Design review of an antibody Fv against Chironomini Protein C10

The binder covered a largely helical face of Protein C10, where hydrophobic side chains lay beside charged ones, together with the protein's C-terminal tail. All structures and binding effects were computed with a model, and none was measured.

Target sequence: MSHSINLETTRSILIDILKAITLPENSKRINDAKSASGKETIKFFQNVFPIVMEIQMQVVTKYGFAGREGLVLYEQLVREFENTDQEIARLREQIRQNYLPPMSSGSSPDILI

Starting Fv: VH: EVQLVESGGGLVQPGGSLRLSCAASGLTISLYRMRWVRQAPGKGLEWVSLISTSGSANYADSVKGRFIISRHNSKNILYLQMNSLRAEDTAVYFCARDMFPYGSDVWGQGTAVTVSA VL: DIQLTQSPSFLSASVGDRVTITCRASQGELIRLAWYQQKPGRAPKLLIYAAVNLDSGVPSRFSGSGSGTVFTLTISSLQPEDFATYYCQQLSRRRDTFGQGTKLEIK

In silico complex, binder last:
Amino acid sequence: MSHSINLETTRSILIDILKAITLPENSKRINDAKSASGKETIKFFQNVFPIVMEIQMQVVTKYGFAGREGLVLYEQLVREFENTDQEIARLREQIRQNYLPPMSSGSSPDILI
Amino acid sequence: EVQLVESGGGLVQPGGSLRLSCAASGLTISLYRMRWVRQAPGKGLEWVSLISTSGSANYADSVKGRFIISRHNSKNILYLQMNSLRAEDTAVYFCARDMFPYGSDVWGQGTAVTVSA
Amino acid sequence: DIQLTQSPSFLSASVGDRVTITCRASQGELIRLAWYQQKPGRAPKLLIYAAVNLDSGVPSRFSGSGSGTVFTLTISSLQPEDFATYYCQQLSRRRDTFGQGTKLEIK
């Protein structure tokens, strides 16, 4: 199965993900998970990351990226634009802020999702 | 069903060359990050090489400059060209699909390489 | 680069035992850690991804956890089919690192 996306579609997907994260039911799930995590960085990531990944997976399915394989393919394709387009990089960072601890900026890009 | 099948292993003298193949079915290898991992007899897993979806390659220090990872998109085959082979390259070589950040979910059964005079 | 040190390197246990294997990363807080099971003559099998999540079809007696740079794999009640070597792996986009392995044998 061949997948390709262009810059405009990539931006639309990222905007749709951010909109989905802000939906009341999703925002509540994320905030409850953050509250349950306290201040421990690993707990924060462990509790919030799966929720954000599920939301992303639901959004990207609408663009032909079904399931875990679809999400992985999507993220690999978006990574290429993220390296060369400042708006894509900004949108991706906004998504990451939903599952990264508040003060952990500067992590190596090789280990970031 | 997703499968990876390695081939091309065998006995080779030090300084020799060998090309391993990894034939994929049920997936298009150019859409995924793919890796080679080896295991010397009685030893642990050692990462060897990774090829990204864009074709960028990365190598372990122990093989850098001697091994070349590549793929043939229309044949759906991943390759590892191994040059200037040494005794310490003796291992079973596995190919695997990299599902970063989830790990390697599909592995082949491996192909054995023996480097011996 | 990140180094992964597993402990113990070797463990002898009986069916029914609770077993814990530890993987310590040399640095980093946001490590994407996977656990694999490997039986002799076989390819590795993914057990756990992102430190705590069971892969599809993995029995619920397996669990993963992590705190700081220390990660654990626990088998709550050891079964005969669980005797194998276990590896942790740190995933990154350009390089991978495996722990040295923990061989779990029947006592």

Numbering is sequential along each chain. Binder residues are marked VH or VL, and unmarked residues belong to the target. The starting Fv was the first working design.

The first round altered the binder by VH L31S/Y102A and VL Y49N. Its predicted grip was greatly loosened, and no reliable pose emerged. VH L31 had rested on L73 and VH Y102 on R68 and V72, while VL Y49 grazed R68. Shrinking all three probably removed too much packing surface.

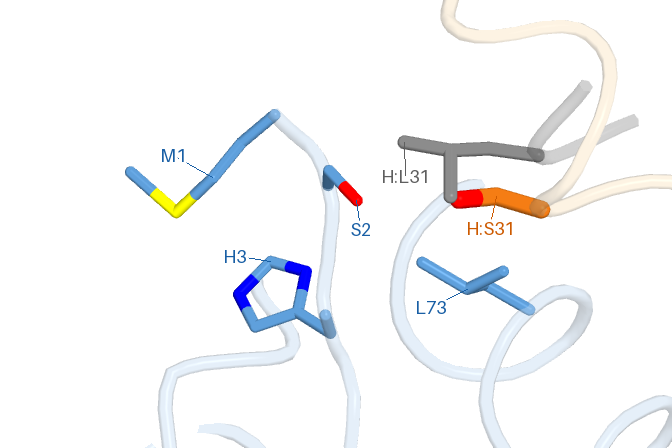
VH L31S is shown near target M1, S2, H3 and L73, with the old side chain gray, the new one orange and target residues blue. Dashes in these pictures mark polar contacts in a single prediction; the text goes by what most predictions agree on, which may be fewer bonds.

The model estimated that VL S92N left binding about unchanged, so it was not kept. Both small polar side chains lay against D110 in the tail. A new hydrogen bond from VH Y32 to E69 brought no evident benefit.

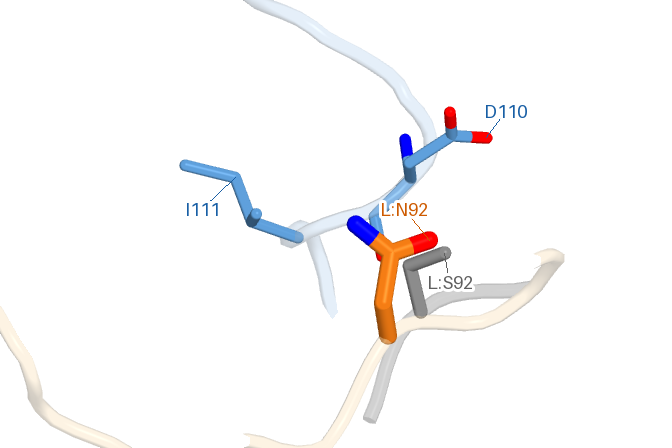
VL S92N is shown with target D110 and I111.

The binder bearing VL Y49T/D55S was predicted to fall far below the working design and could not be placed with confidence. VL D55 had formed a salt bridge with R68, which VL Y49 also skimmed. Removing both the acid and the ring plausibly left that arginine poorly accommodated.

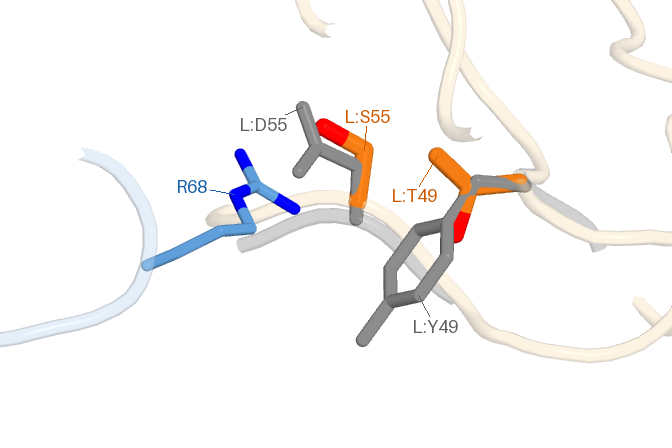
VL Y49T/D55S, laid onto the earlier pose, is shown with target R68.

VH L31D/Y32H tightened the predicted grip and gave a new working design. Both old residues had leaned on L73. Now VH D31 met S2 at the N-terminus, and VH H32 hydrogen-bonded to E69. Polar partners seemed to suit this edge, although the two effects were not separated.

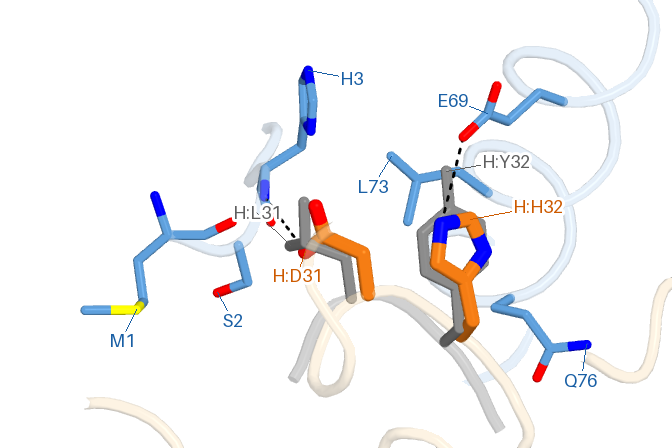
VH L31D/Y32H is shown with target M1, S2, H3, E69, L73 and Q76.

By the model's estimate, VH P101I with VL V52F/S92A boosted binding, and all three were carried forward. In CDR-H3, VH P101 had touched F49 and I113. In a shifted pose, isoleucine packed against F49, I111 and L112 and made a backbone hydrogen bond with L112. VL F52 added I42 to valine's contact with Q46, while VL A92 let go of D110. Greater hydrophobic coverage was a plausible source of the gain.

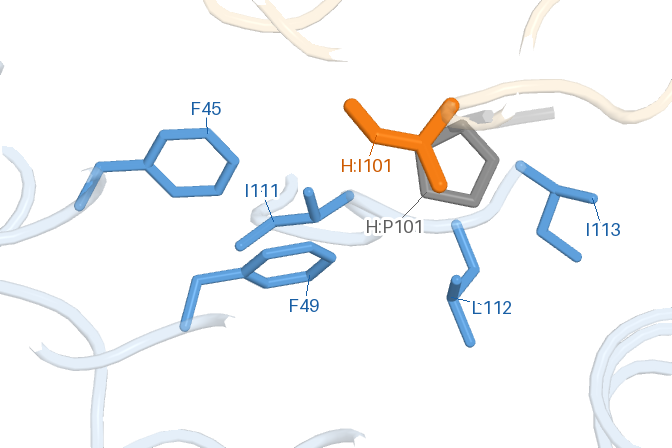
VH P101I is shown with target F45, F49, I111, L112 and I113.

The variant carrying VH R97W and VL I31Y badly underperformed the working design in prediction, yielding no dependable pose. Tryptophan could not replace the salt bridge from VH R97 to E69, and tyrosine may have crowded the space where VL I31 met F45 and I111. Either could have been responsible.

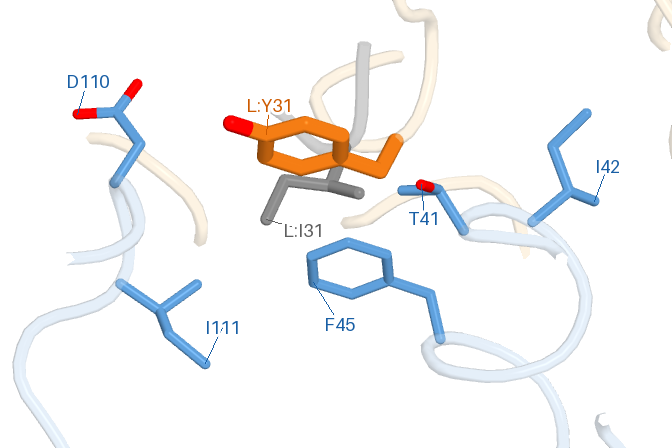
VL I31Y is shown with target T41, I42, F45, D110 and I111.

The next round introduced VH T28K/D31Y and VL E29Q, loosening the modelled grip. VH Y31 lay against M1, S2 and L73 but lacked the aspartate's hydrogen bonds to S2. VH K28 found no stable partner, and VL Q29 lost the glutamate's contact with T41. The added aromatic packing apparently did not cover these losses.

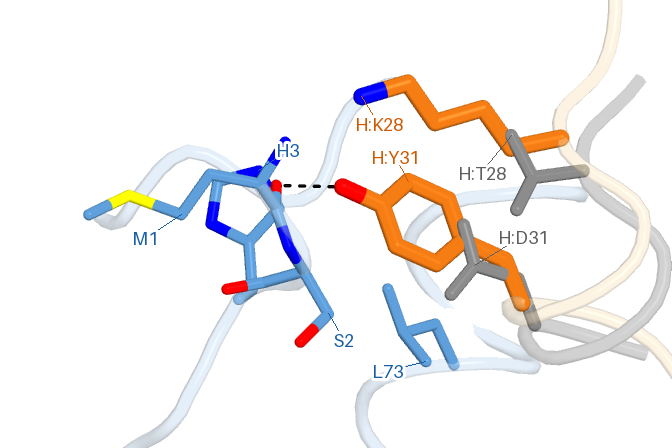
VH T28K/D31Y is shown with target M1, S2, H3 and L73.

The model estimated that VH D31Y/Y102Q sharply diminished binding, and it found no convincing pose. VH D31 had bonded to S2, and VH Y102 had covered R68, V72 and L112. Since VH Y31 had still allowed a pose in the previous round, suspicion fell on the loss of the VH Y102 ring.

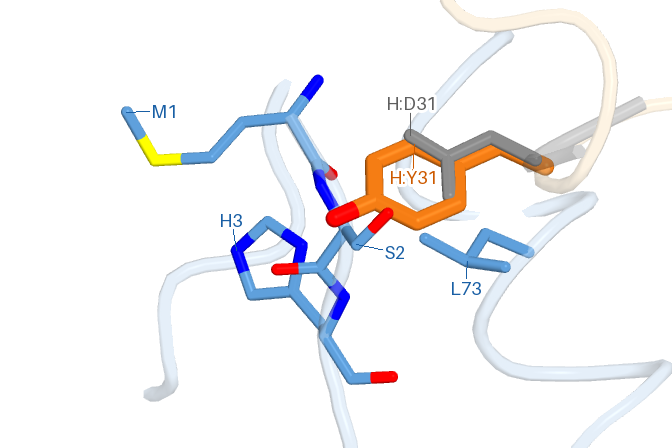
VH D31Y, laid onto the earlier pose, is shown with target M1, S2, H3 and L73.

The binder bearing VL R32L was predicted to perform like the working design and was set aside. The arginine had hydrogen-bonded to the backbone of D110, I111 and I113, whereas leucine settled on F45. The pose moved and VL R93 gained a salt bridge with E75, perhaps offsetting the lost bonds.

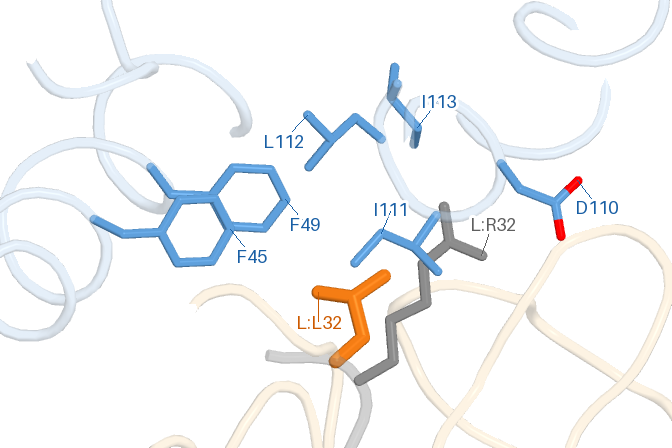
VL R32L is shown with target F45, F49, D110, I111, L112 and I113.

Reverting one position, VH I101P, greatly loosened the predicted grip. Isoleucine's packing on F49, I111 and L112 gave way to contact with I113 alone, and the pose shifted. Proline, having no backbone NH, also lost the hydrogen bond with L112. This isolated change showed how much the working design relied on VH I101.

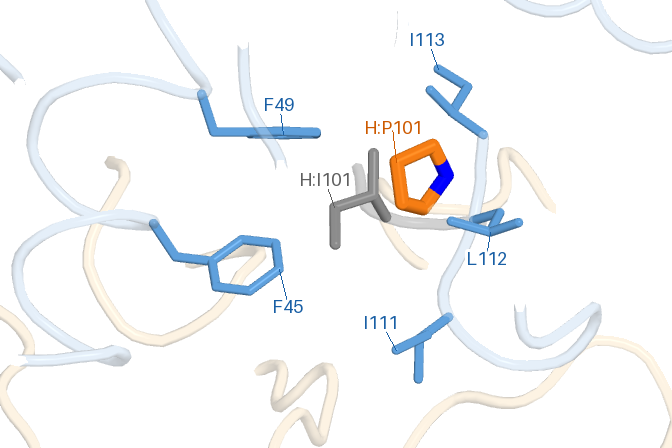
VH I101P is shown with target F45, F49, I111, L112 and I113.

VH T53V/M99R with VL N53G was estimated to diminish binding severely. VH M99 had lain across R68, E69 and V72, and its replacement put a positive charge beside R68. VH V53 could not keep threonine's hydrogen bond to Q76, and VL G53 gave up a marginal contact with P50. Repulsion and the lost bond were likely contributors to the decline.

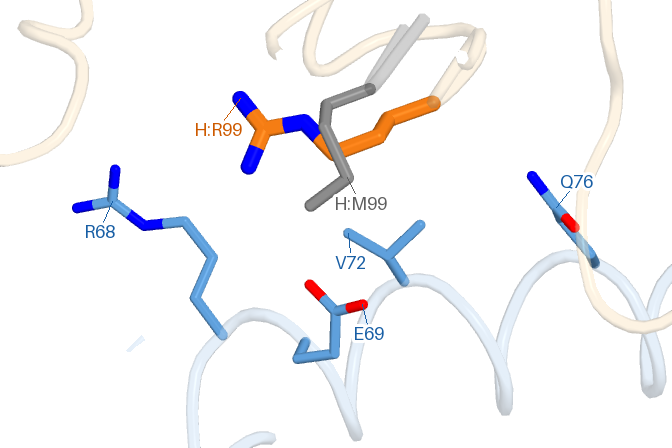
VH M99R is shown with target R68, E69, V72 and Q76.

With VL N53D, the binder matched the working design in prediction, and the substitution was not adopted. Both residues only brushed P50, so the added charge presumably had little to act on.

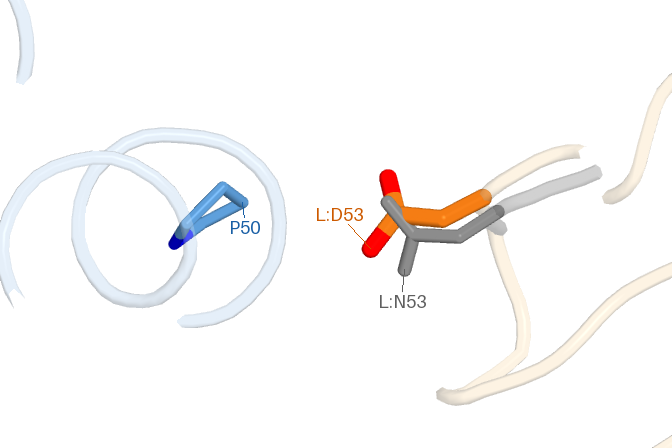
VL N53D is shown with target P50.

The binder was then altered by VH R97Q/F100Q and VL F52L. Its computed grip became far weaker, with no trustworthy pose. The salt bridge from VH R97 to E69 was removed, along with the VH F100 ring against V72, Q76, L112 and I113 and the VL F52 ring against I42 and Q46. The damage could not be apportioned.

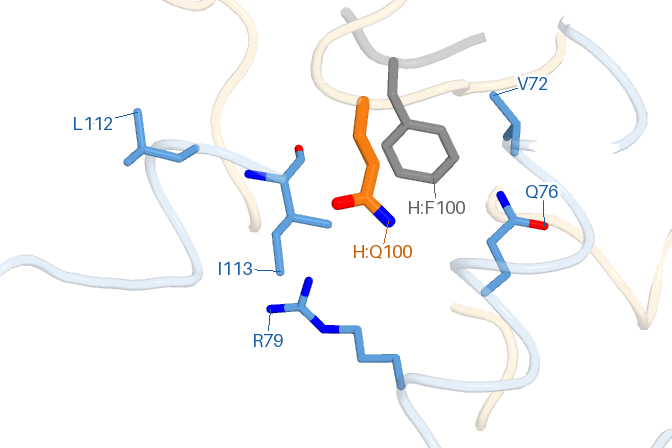
VH F100Q is shown with target V72, Q76, R79, L112 and I113.

The model indicated that VH R33K with VL R93Y diminished binding. Either residue at VH position 33 scarcely reached Q76. VL Y93 removed a positive charge near R79 but only grazed D110. The local contacts did not explain the decline, though the shifted pose lost contacts with S2, T41 and I42.

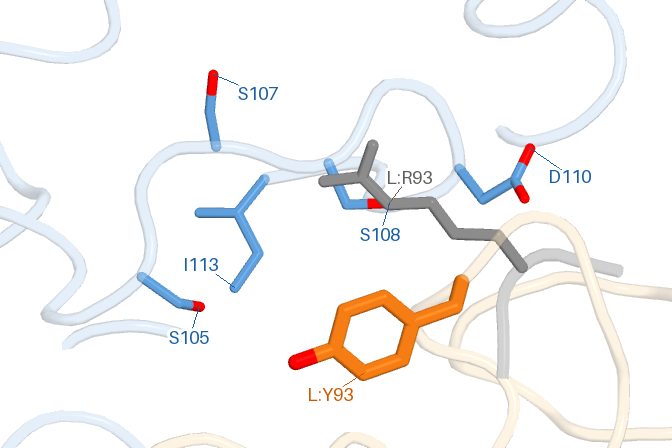
VL R93Y is shown with target S105, S107, S108, D110 and I113.

The variant bearing VH T28R/I101P and VL F52L was predicted to trail the working design by a wide margin. VH R28 gained a hydrogen bond to the M1 backbone, but VH P101 again lost I111 and L112, and VL L52 no longer reached I42. Given its effect alone, the proline could have accounted for much of the drop.

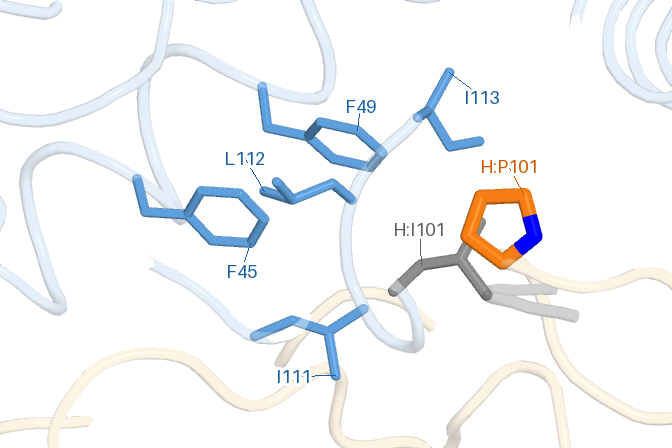
VH I101P is shown with target F45, F49, I111, L112 and I113.

VL R32N tightened the predicted grip and entered the working design. Asparagine gave up the arginine's hydrogen bonds to the tail and made no lasting contact itself. In the shifted pose, VH R33 met Q76, VH Y102 reached L71 and VL L30 rested on F45. The benefit was probably indirect, although leucine had caused a partly similar rearrangement without a gain, which the contacts left unexplained.

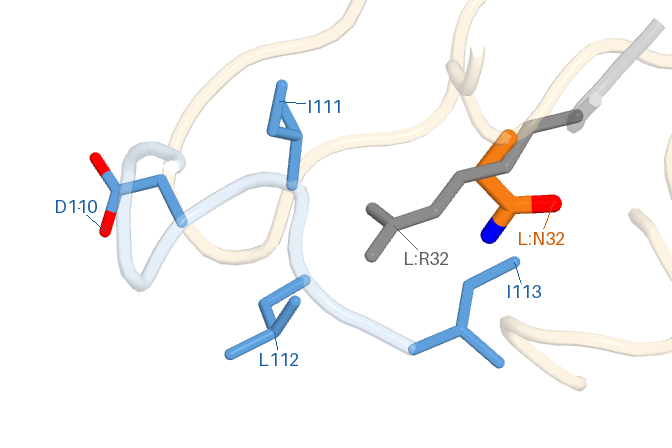
VL R32N is shown with target D110, I111, L112 and I113.

The model estimated that VL N53M/R93S/R94G diminished binding. In CDR-L3, VL R93 had formed a salt bridge with E75 and hydrogen bonds with the backbone of D110 and L112, while VL R94 paired with the D110 side chain. Serine barely reached D110 and glycine held nothing. As VL M53 still only brushed P50, losing the arginines was the likelier cause.

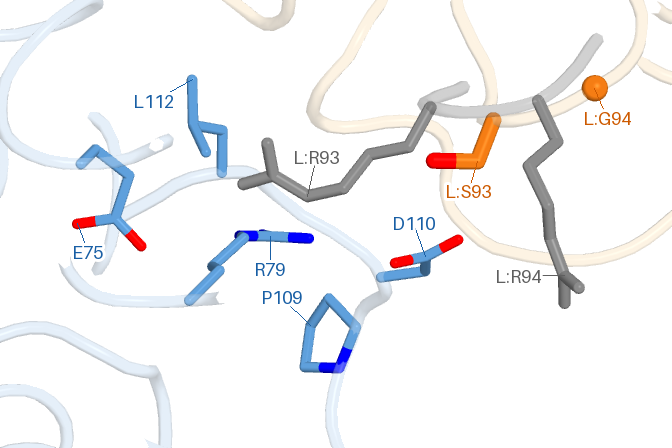
VL R93S/R94G is shown with target E75, R79, P109, D110 and L112.

The best design carried VH L31D/Y32H/P101I and VL R32N/V52F/S92A. It was predicted to bind far better than the starting Fv, with moderate confidence in the modelled interface.

Final Fv: VH: EVQLVESGGGLVQPGGSLRLSCAASGLTISDHRMRWVRQAPGKGLEWVSLISTSGSANYADSVKGRFIISRHNSKNILYLQMNSLRAEDTAVYFCARDMFIYGSDVWGQGTAVTVSA VL: DIQLTQSPSFLSASVGDRVTITCRASQGELINLAWYQQKPGRAPKLLIYAAFNLDSGVPSRFSGSGSGTVFTLTISSLQPEDFATYYCQQLARRRDTFGQGTKLEIK

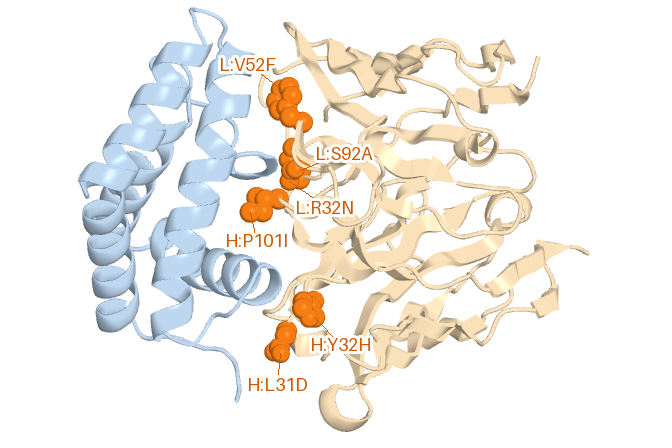
The final complex is shown with the target pale blue, the binder pale orange and side chains that differ from the start as orange spheres.

For this target, the predictions favored hydrophobic packing flanked by complementary charges. The clearest preferences were isoleucine over proline at VH position 101, which finally lay against F49, M53 and I113, and asparagine over arginine at VL position 32.

The other preferences rested on combined substitutions. Packing favored the aromatic VH Y102 and the flexible, uncharged VH M99 over R68 and V72, with VL F52 against I42 and Q46. Charge pairing favored VH R97 at E69, VL D55 at R68 alongside VL Y49, and VL R93 and R94 at E75 and D110. The polar edge suited VH D31 near the N-terminus, VH H32 at E69 and VH T53 at Q76, while VL positions 53 and 92 tolerated modest changes. The predictions argued against putting proline at VH position 101, stripping the rings or salt bridges from the central helix, and placing a positive charge beside R68.